A lysine on a surface loop, flanked by a glutamate and a proline and a few residues from a leucine, marks this site on a polyketide cyclase / dehydrase and lipid transport protein from Cognatishimia. The binder is a nanobody. All structures and effects described here are predictions from a structural model, plausible but not verified by experiment.

The target sequence, possibly one domain of the protein, is: MEFTAKDDLDVPIEAAFDLLSDYDVIERMAMRRGVEVQRHNPEKPIGLGTSWDVEFEWRGKDVPMQAQIIKYERPDVLEIEAIMPGMDVVVHFELVALSKKRTRMHFHATSTAKTLPMRLLLQSLKLARSSIDRKIKERVSMQCRNLEERYAQAA

The starting nanobody is: EVQLVESGGGLVQPGGSLRLSCAASRFTLSDYITYWVRQAPGKGLEWVSEIRDNDGYIKYPDSVKGRFTISRDNAKNTLYLQMNSLRPEDTAVYYCAAQKIGHLRSSPGGPPGYRGQGTLVTVSS

Structure prediction before any mutation:
């Protein structure tokens, strides 16, 4: 099952990529929300192959997840693979410079169910497709606003 | 069972050079990000260099940039680290490592990866 959204942001493409991939900040924000995050091989800089163990709570259950950066092509492409029980997700960000000061973010995610319960979950999401698409667009726009805010604060 | 075997360590005077080799068996290095880390006495691991492809992805920290050169010979399935202008602070056990990109969990605690047993480099008068 595939999900797509796009939005624009008033951030130069290089800064947008650097902020989007600033996992030191992202890890701290997740930990403030009670998400357990452990980066593997922390001696390495953030980039291709960087990986994590993640544990978050969903509906009263702890969900383990592993994540890895599988494409890291500054300033244009960031792709992450996330693996959790019964489901794999690939998240793809592509940035396009609209001008020297403005960037378009393309979001693409592909979910692959590996178990019957997860296939049933994806089928139920297909029935609510328009609602899910709206929520994803809202989240991508919120991410763009967050990057704009962080960029303005760094100035 | 996959193996990475480092060689080429030894005792060298400051300003000297060494070339480390890392031979892989039972897997193909070109399918991995390959890199060097080192551990000085009493210290944690420090990343030293990384290569994925001969034409694309090579990185160094500032501490070794300009002095160390990573290379990989995919036909020989061997990773190299050329170390020039060596300093006493370069004294460490040097490990080669490989980390797979993408595809399935292989073990608890991260994506598939391997690390050798290390080779000692001592830079001393």
């Amino acid at each position: 099952m595939e999900f797509t959204a796009k939005d624009d942001l008033d951030v130069p493409i290089e800064a947008a990529f650097d902020l989007l991939s600033d996992y030191d900040v992202i890890e701290r924000m997740a930990m403030r929300r009670g998400v357990e995050v452990q980066r593997h091989n922390p001696e390495k800089p953030i980039g291709l192959g960087t990986s994590w163990d993640v544990e978050f709570e969903w509906r009263g259950k702890d969900v383990p997840m592993q994540a890895q950066i599988i494409k890291y092509e500054r300033p244009d492409v960031l792709e992450i693979e996330a693996i959790m029980p019964g489901m794999d997700v690939v998240v793809h960000f592509e940035l396009v410079a609209l001008s020297k000061k403005r960037t378009r973010m393309h979001f693409h995610a592909t979910s692959t169910a590996k178990t019957l319960p997860m296939r049933l979950l994806l089928q139920s999401l297909k029935l609510a497709r328009s609602s899910i698409d709206r929520k994803i667009k809202e989240r991508v726009s919120m991410q763009c606003r967050n990057l704009e805010e962080r960029y303005a604060q760094a100035a | 069972e996959v193996q990475l075997v480092e060689s080429g360590g030894g005792l060298v005077q400051p300003g000297g050079s060494l070339r480390l080799s890392c031979a892989a068996s039972r897997f193909t290095l070109s399918d991995y990000i390959t890199y060097w880390v080192r551990q000085a006495p009493g210290k944690g691991l420090e990343w030293v260099s990384e290569i994925r492809d001969n034409d694309g992805y090579i990185k160094y920290p500032d501490s070794v940039k300009g002095r160390f050169t990573i290379s990989r010979d995919n036909a020989k399935n061997t990773l190299y680290l050329q170390m020039n202008s060596l300093r006493p602070e370069d004294t460490a056990v040097y490990y080669c490592a490989a980390q797979k990109i993408g595809h399935l969990r292989s073990s608890p605690g991260g994506p598939p990866g391997y690390r050798g047993q290390g080779t000692l480099v001592t830079v001393s008068s």

Numbering runs sequentially along each chain, not by an antibody scheme. The target's lysine, Lys44, meets binder residues Tyr35, Trp47, Glu50 and Gln99, while its leucine, Leu48, meets the binder's Ile33, Arg52, Tyr57 and Ile101. Each step mutates the parent sequence, meaning the best design so far.

What does Leu104Asp do, at a CDR3 leucine that only grazes the target's Ile83?

It is predicted to be neutral, and the parent sequence stays. Asp104 makes no lasting contact, though binder Gln99 gains a hydrogen bond to target Ser51. In this pose the leucine probably has little to lose.

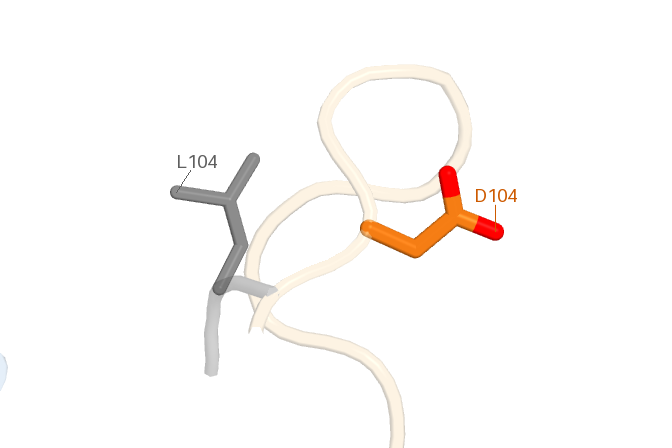
Leu104Asp, with the old binder laid onto the new pose; in close-ups the old side chain is gray, the new one orange and any target residues blue. Here and below, any dashes link polar atoms that lie close in one sampled model; a bond that most other predictions lack is treated as absent in the text.

What follows from Glu50Tyr/Gly110Phe, where the CDR2 glutamate forms a salt bridge with target Lys44 and the CDR3 glycine brushes target His40, Asp53 and Gln66?

Predicted affinity falls sharply, and the pair is dropped. The variant cannot be placed reliably on the target. Losing the charge pair or forcing a ring into the glycine's space could each be responsible.

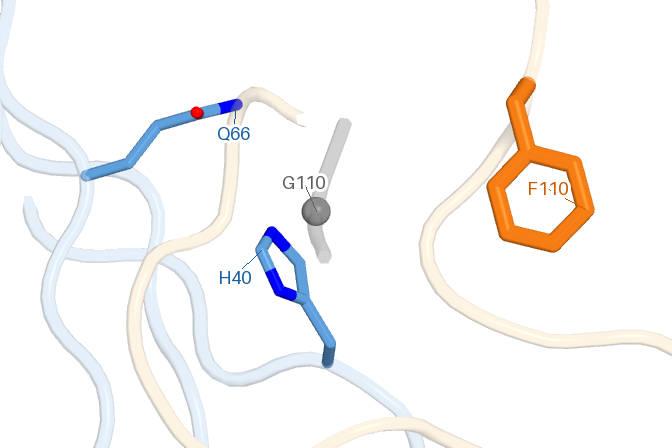
Gly110Phe beside target His40 and Gln66, with the variant laid onto the earlier design's pose.

How does Ile33Phe/Gln99Ser fare, given that Ile33 in CDR1 rests on target Leu48 and Gln99 in CDR3 hydrogen-bonds to target Lys44 and the Gly49 backbone?

It scores far below the parent sequence and is set aside. No dependable binding mode emerges. Serine may be too short for the glutamine's bonds, and phenylalanine may crowd the site.

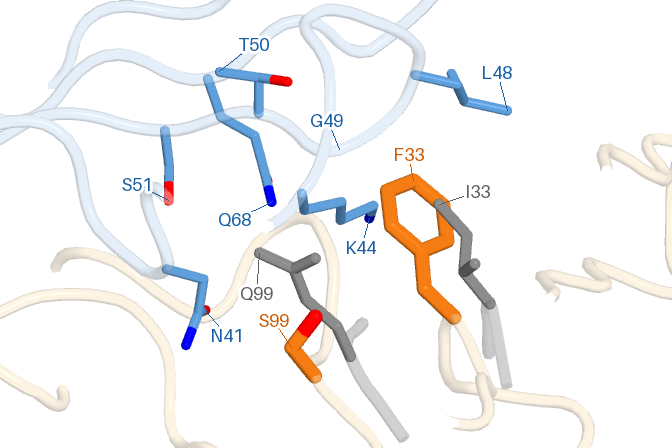
Ile33Phe/Gln99Ser among target residues including Lys44, Leu48 and Gly49.

Arg52 in CDR2 lies against target Leu48, so what happens when Arg52Asp reverses its charge?

Predicted affinity hardly moves, and arginine stays. The aspartate only skims Leu48, while binder Pro112 picks up contact with target His40. A positive charge at position 52 appears dispensable.

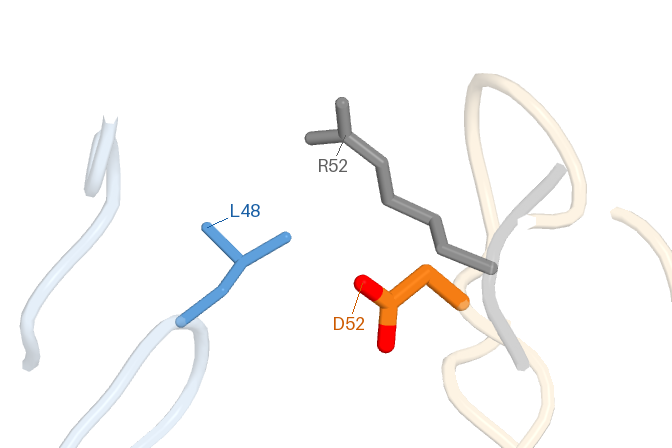
Arg52Asp next to target Leu48.

What about Asp53Pro/Gly110Asn, replacing a CDR2 aspartate with no stable target contact and the glycine that lightly touches target His40, Asp53 and Gln66?

This step is predicted to be beneficial, and both mutations enter the parent sequence. Pro53 has no stable contact either, Asn110 just reaches target His40, and binder Pro112 settles against that histidine. The contacts explain little; perhaps adding a proline and removing a glycine stiffens the loops.

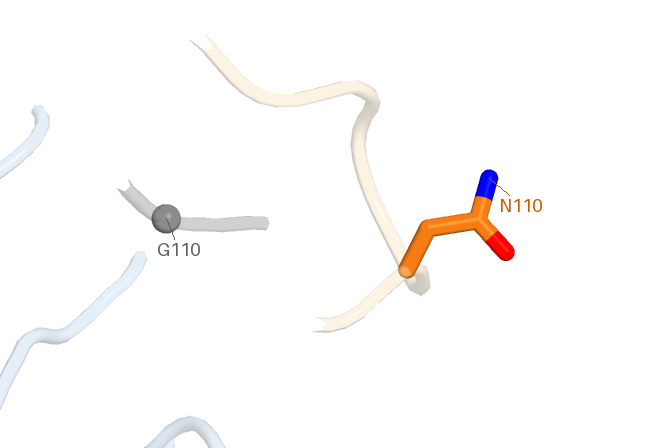
Gly110Asn, with the old binder laid onto the new pose.

What comes of Ile33Arg/Gly109Gln, at the isoleucine on target Leu48 and a CDR3 glycine that grazes target Asp53?

The variant is predicted to bind far worse and is discarded. Its placement is too uncertain to give contacts. A long, positive arginine near target Lys44 could be unfavorable, but the glutamine may contribute too.

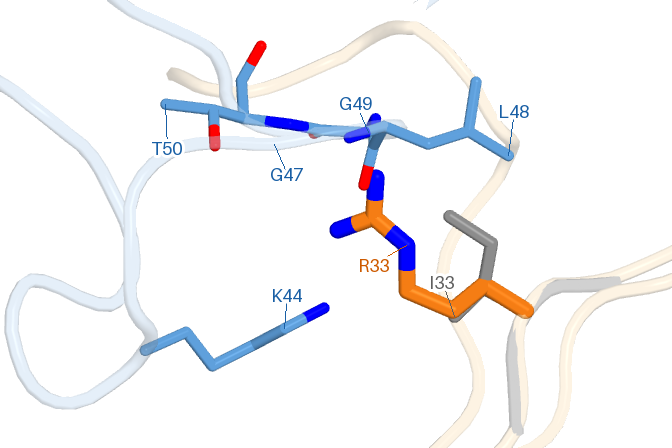
Ile33Arg near target Lys44 and Leu48, with the variant laid onto the earlier design's pose.

Where does Arg52Gln/Pro112Gln lead, with the arginine lying on target Leu48 and the CDR3 proline on target His40?

Predicted affinity rises, making this the parent sequence. Both glutamines keep those contacts, and Gln112 adds a backbone hydrogen bond to target Asn41. Binder Val37 and Pro111 now meet target Glu43 and Gln66, respectively. Replacing proline frees a backbone NH and relaxes the chain's geometry, which may help, though neither mutation is tested alone.

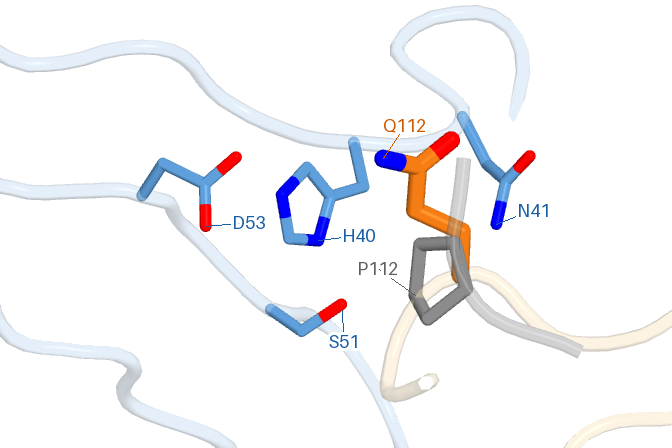
Pro112Gln with target His40, Asn41, Ser51 and Asp53.

What if Gln99Glu puts a charge on the residue that hydrogen-bonds to target Lys44 and the Gly49 backbone?

The mutation is predicted to be deleterious and is not kept. Glu99 forms a salt bridge with Lys44 but lets go of Gly49, and the three contacts gained in the previous step disappear. Glutamine's amide can donate a hydrogen bond as well as accept one, which probably suits this spot better than a carboxylate.

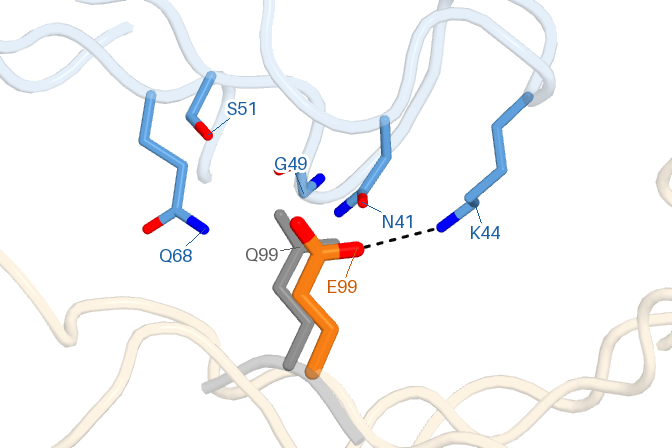
Gln99Glu among target residues including Lys44, Gly49 and Ser51.

How does the design respond to Tyr35Ala/Leu104Tyr, when the CDR1 tyrosine leans on target Lys44 and the leucine now contacts target Glu81 and Ile83?

Predicted affinity falls steeply, so the parent sequence stands. Neither new residue holds a target contact, and the same three recently gained contacts are lost. Alanine probably leaves the lysine's hydrocarbon stem uncovered, while tyrosine may not fit the leucine's place.

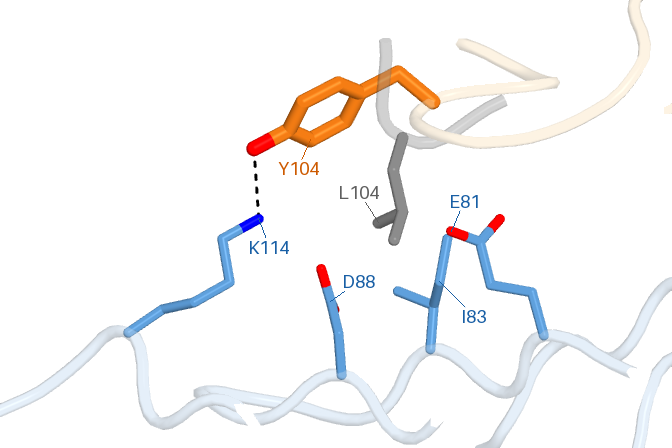
Leu104Tyr with target Glu81, Ile83, Asp88 and Lys114.

Ile101 in CDR3 sits against target Leu48 and Ile70; what is the effect of Ile101Tyr?

It is predicted to be strongly deleterious, and isoleucine stays. Tyrosine keeps both contacts and hydrogen-bonds to the Ile70 backbone, and binder Arg105 reaches target Gln68. However, the binder's His103 loses its backbone bond to target Glu81, its Leu104 leaves Ile83, and its Val37 leaves Glu43. The larger ring seems to gain locally while displacing the loop beyond it.

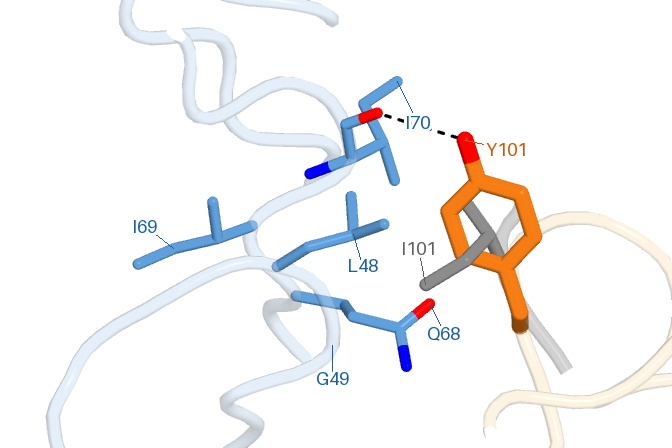
Ile101Tyr beside target Leu48, Gln68 and Ile70.

What does Ile33Asn do to the design, placing a small polar residue where isoleucine rests on target Leu48?

It scores above the parent sequence and replaces it. Asn33 only brushes target Lys44 and Leu48, while binder Val37 loses target Glu43 and binder Gln112 loses its bond to target Asn41. These contacts do not explain the gain. A compact amide may simply be a better neighbor for the charged groups around Lys44.

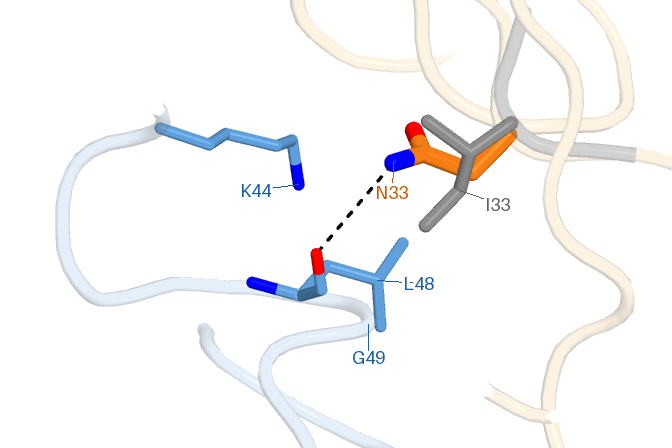
Ile33Asn near target Lys44, Leu48 and Gly49.

And Asn33Phe, which puts a ring in place of that light touch on target Lys44 and Leu48?

This variant is predicted to bind worse, so asparagine remains. Phe33 presses on both residues, binder Pro111 contacts target His40, and binder Gln112 regains its bond to target Asn41. Yet the salt bridge from binder Glu50 to Lys44 breaks, suggesting that bulk here disturbs something worth more than the added packing.

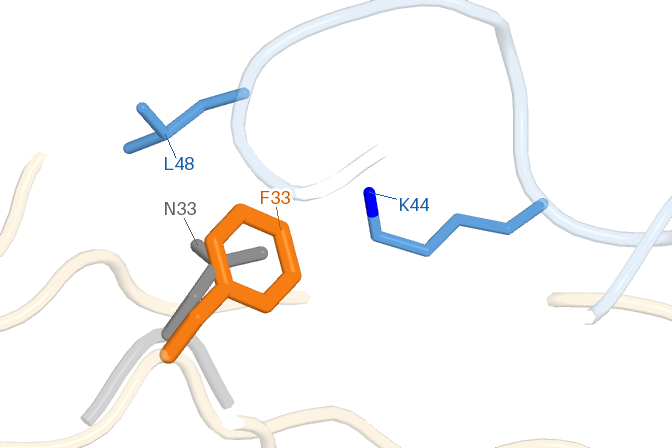
Asn33Phe with target Lys44 and Leu48.

What happens with Asn33Arg/Leu104Phe, changing the same asparagine and a leucine that by now lies against target Gln66, Ala67, Gln68, Glu81 and Ile83, with a backbone bond to Glu81?

The pair scores far below the parent sequence and is left behind. No trustworthy pose results. Arginine may again sit badly near target Lys44, or phenylalanine may overfill the leucine's niche.

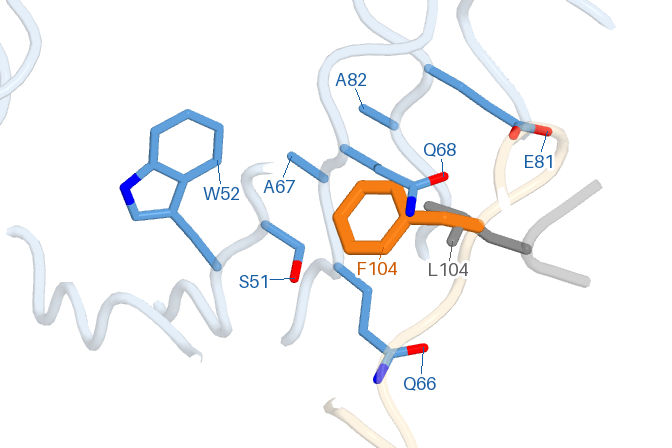
Leu104Phe near target Gln66, Gln68 and Glu81, with the variant laid onto the earlier design's pose.

Binder Glu50 pairs with target Lys44, while Arg105 in CDR3 forms a salt bridge with target Asp88, bonds to the Met84 and Met87 backbones, and touches Ile83 and Lys114. What does Glu50Pro/Arg105Tyr do?

It is predicted to be highly deleterious and is not adopted. The complex has no reliable arrangement. Both salt bridges become impossible, and proline may also distort its strand, so the cause cannot be narrowed down.

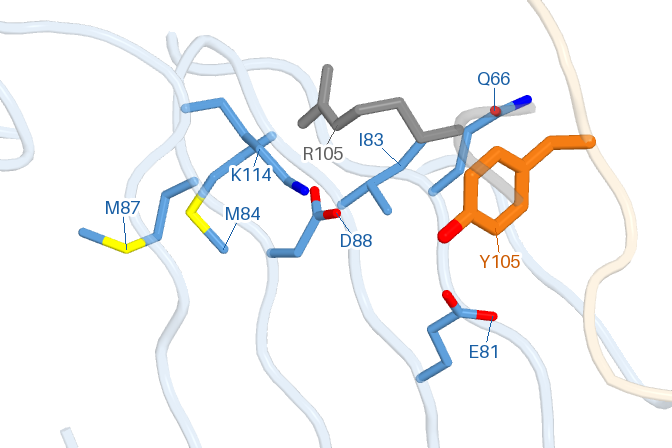
Arg105Tyr near target Met84, Met87 and Asp88, with the variant laid onto the earlier design's pose.

How does Gln99Thr/His103Lys compare, altering the glutamine bonded to target Lys44 and Gly49 and a CDR3 histidine with a backbone bond to target Glu81?

Predicted affinity falls a long way, and neither mutation is kept. Thr99 merely skims target Gly49 and Gln68, Lys103 scarcely reaches Glu81, and binder Leu104 loses its hold on target Glu81 and Ile83. Threonine probably lacks the necessary reach, although either change could shift the loop.

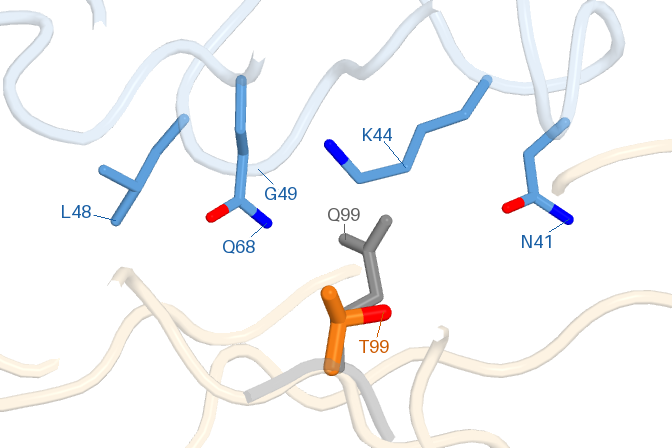
Gln99Thr among target residues including Lys44, Gly49 and Gln68.

What of Gln52Ile/Gln112Thr, at the glutamines touching target Leu48 and His40?

The variant is predicted to bind much worse, and both glutamines stay. The new residues keep those contacts, but binder Pro111 loses its packing and backbone bond with target Ser51. Both replacements branch close to the backbone and might alter loop shape, though the contacts only partly account for so large a drop.

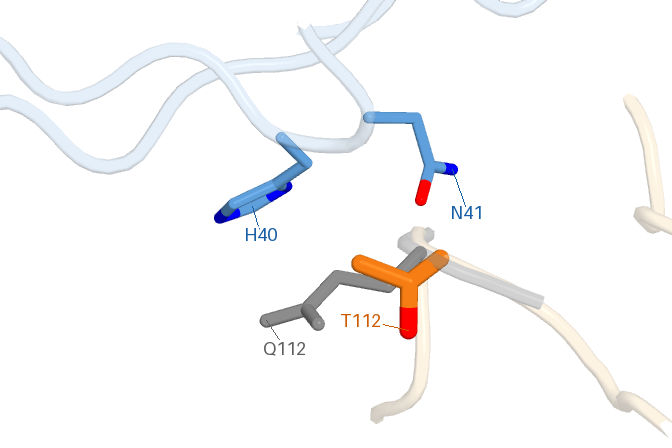
Gln112Thr beside target His40 and Asn41.

What results from Ile101Val/Gly102Pro, where the isoleucine contacts target Leu48 and Ile70 and the neighboring glycine makes a backbone bond to target Gln68?

It scores far below the parent sequence and is dropped, with no dependable pose to inspect. Proline lacks a backbone NH and cannot adopt many of glycine's conformations, so it may break the pairing with Gln68. Valine also offers less hydrophobic surface.

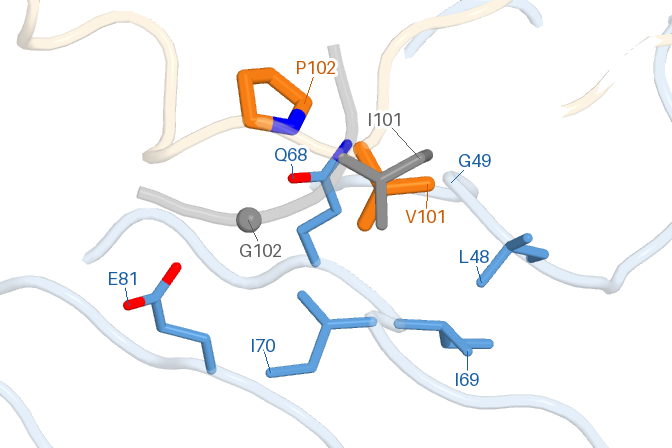
Ile101Val/Gly102Pro with target Leu48, Gln68, Ile70 and Glu81.

What does Lys100Arg change, at a CDR3 residue that also bonds to target Gln68 through its backbone?

The step is predicted to be neutral, and lysine stays. Arg100 makes the same bond, presumably because the side chain plays little part in it.

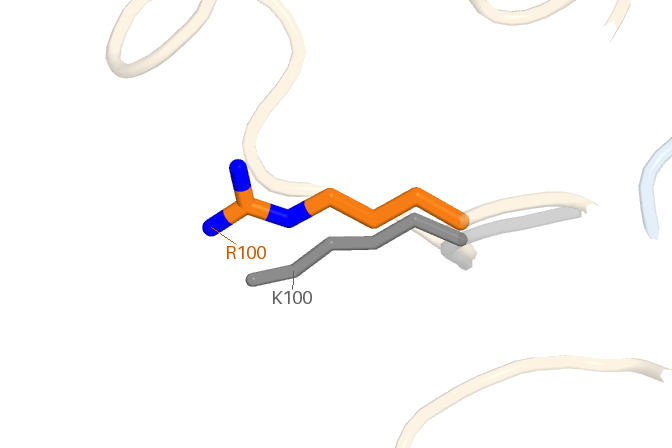
Lys100Arg in close-up, with no target residue near enough to be drawn.

Which design comes out best overall?

It carries Ile33Asn/Arg52Gln/Asp53Pro/Gly110Asn/Pro112Gln and is predicted to bind far better than the start, with a confidently modelled interface.

Its sequence is: EVQLVESGGGLVQPGGSLRLSCAASRFTLSDYNTYWVRQAPGKGLEWVSEIQPNDGYIKYPDSVKGRFTISRDNAKNTLYLQMNSLRPEDTAVYYCAAQKIGHLRSSPGNPQGYRGQGTLVTVSS

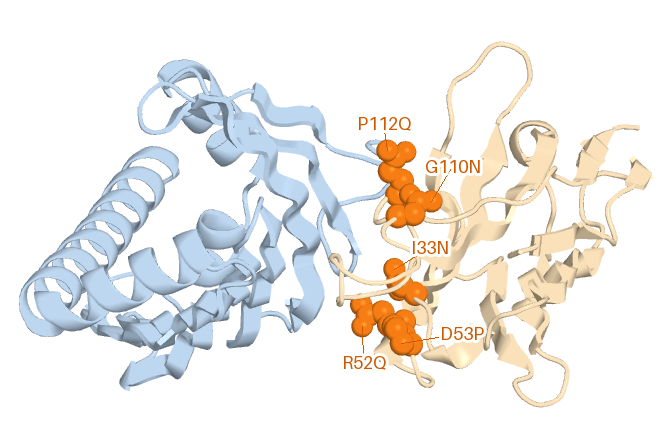
The final complex, with the target pale blue, the binder pale orange and side chains that differ from the start as orange spheres.

So what does this target want from a binder?

Around target Lys44, the predictions favor an acid at binder position 50, aromatic packing from Tyr35 and Trp47, and a neutral glutamine at 99 that also reaches target Gly49. Nearby, position 33 does best with a compact, polar asparagine. Target Leu48 and Ile70 suit a mid-sized aliphatic residue at binder position 101.

They also favor a CDR3 whose backbone bonds to target Gln68, Glu81 and Ser51, with glycine at 102, leucine at 104 once that stretch lies against the target, and arginine at 105 facing target Asp88. The binder's Pro53 with Asn110, and Gln52 with Gln112, are supported only as pairs.

The clearest things to avoid are phenylalanine at 33, glutamate at 99 and tyrosine at 101, each of which gains a local contact while losing others. Arginine at 33, rings at 104, shorter residues at 35 or 99, prolines at 50 or 102, and isoleucine at 52 with threonine at 112 also look unfavorable, though only as parts of combined mutations.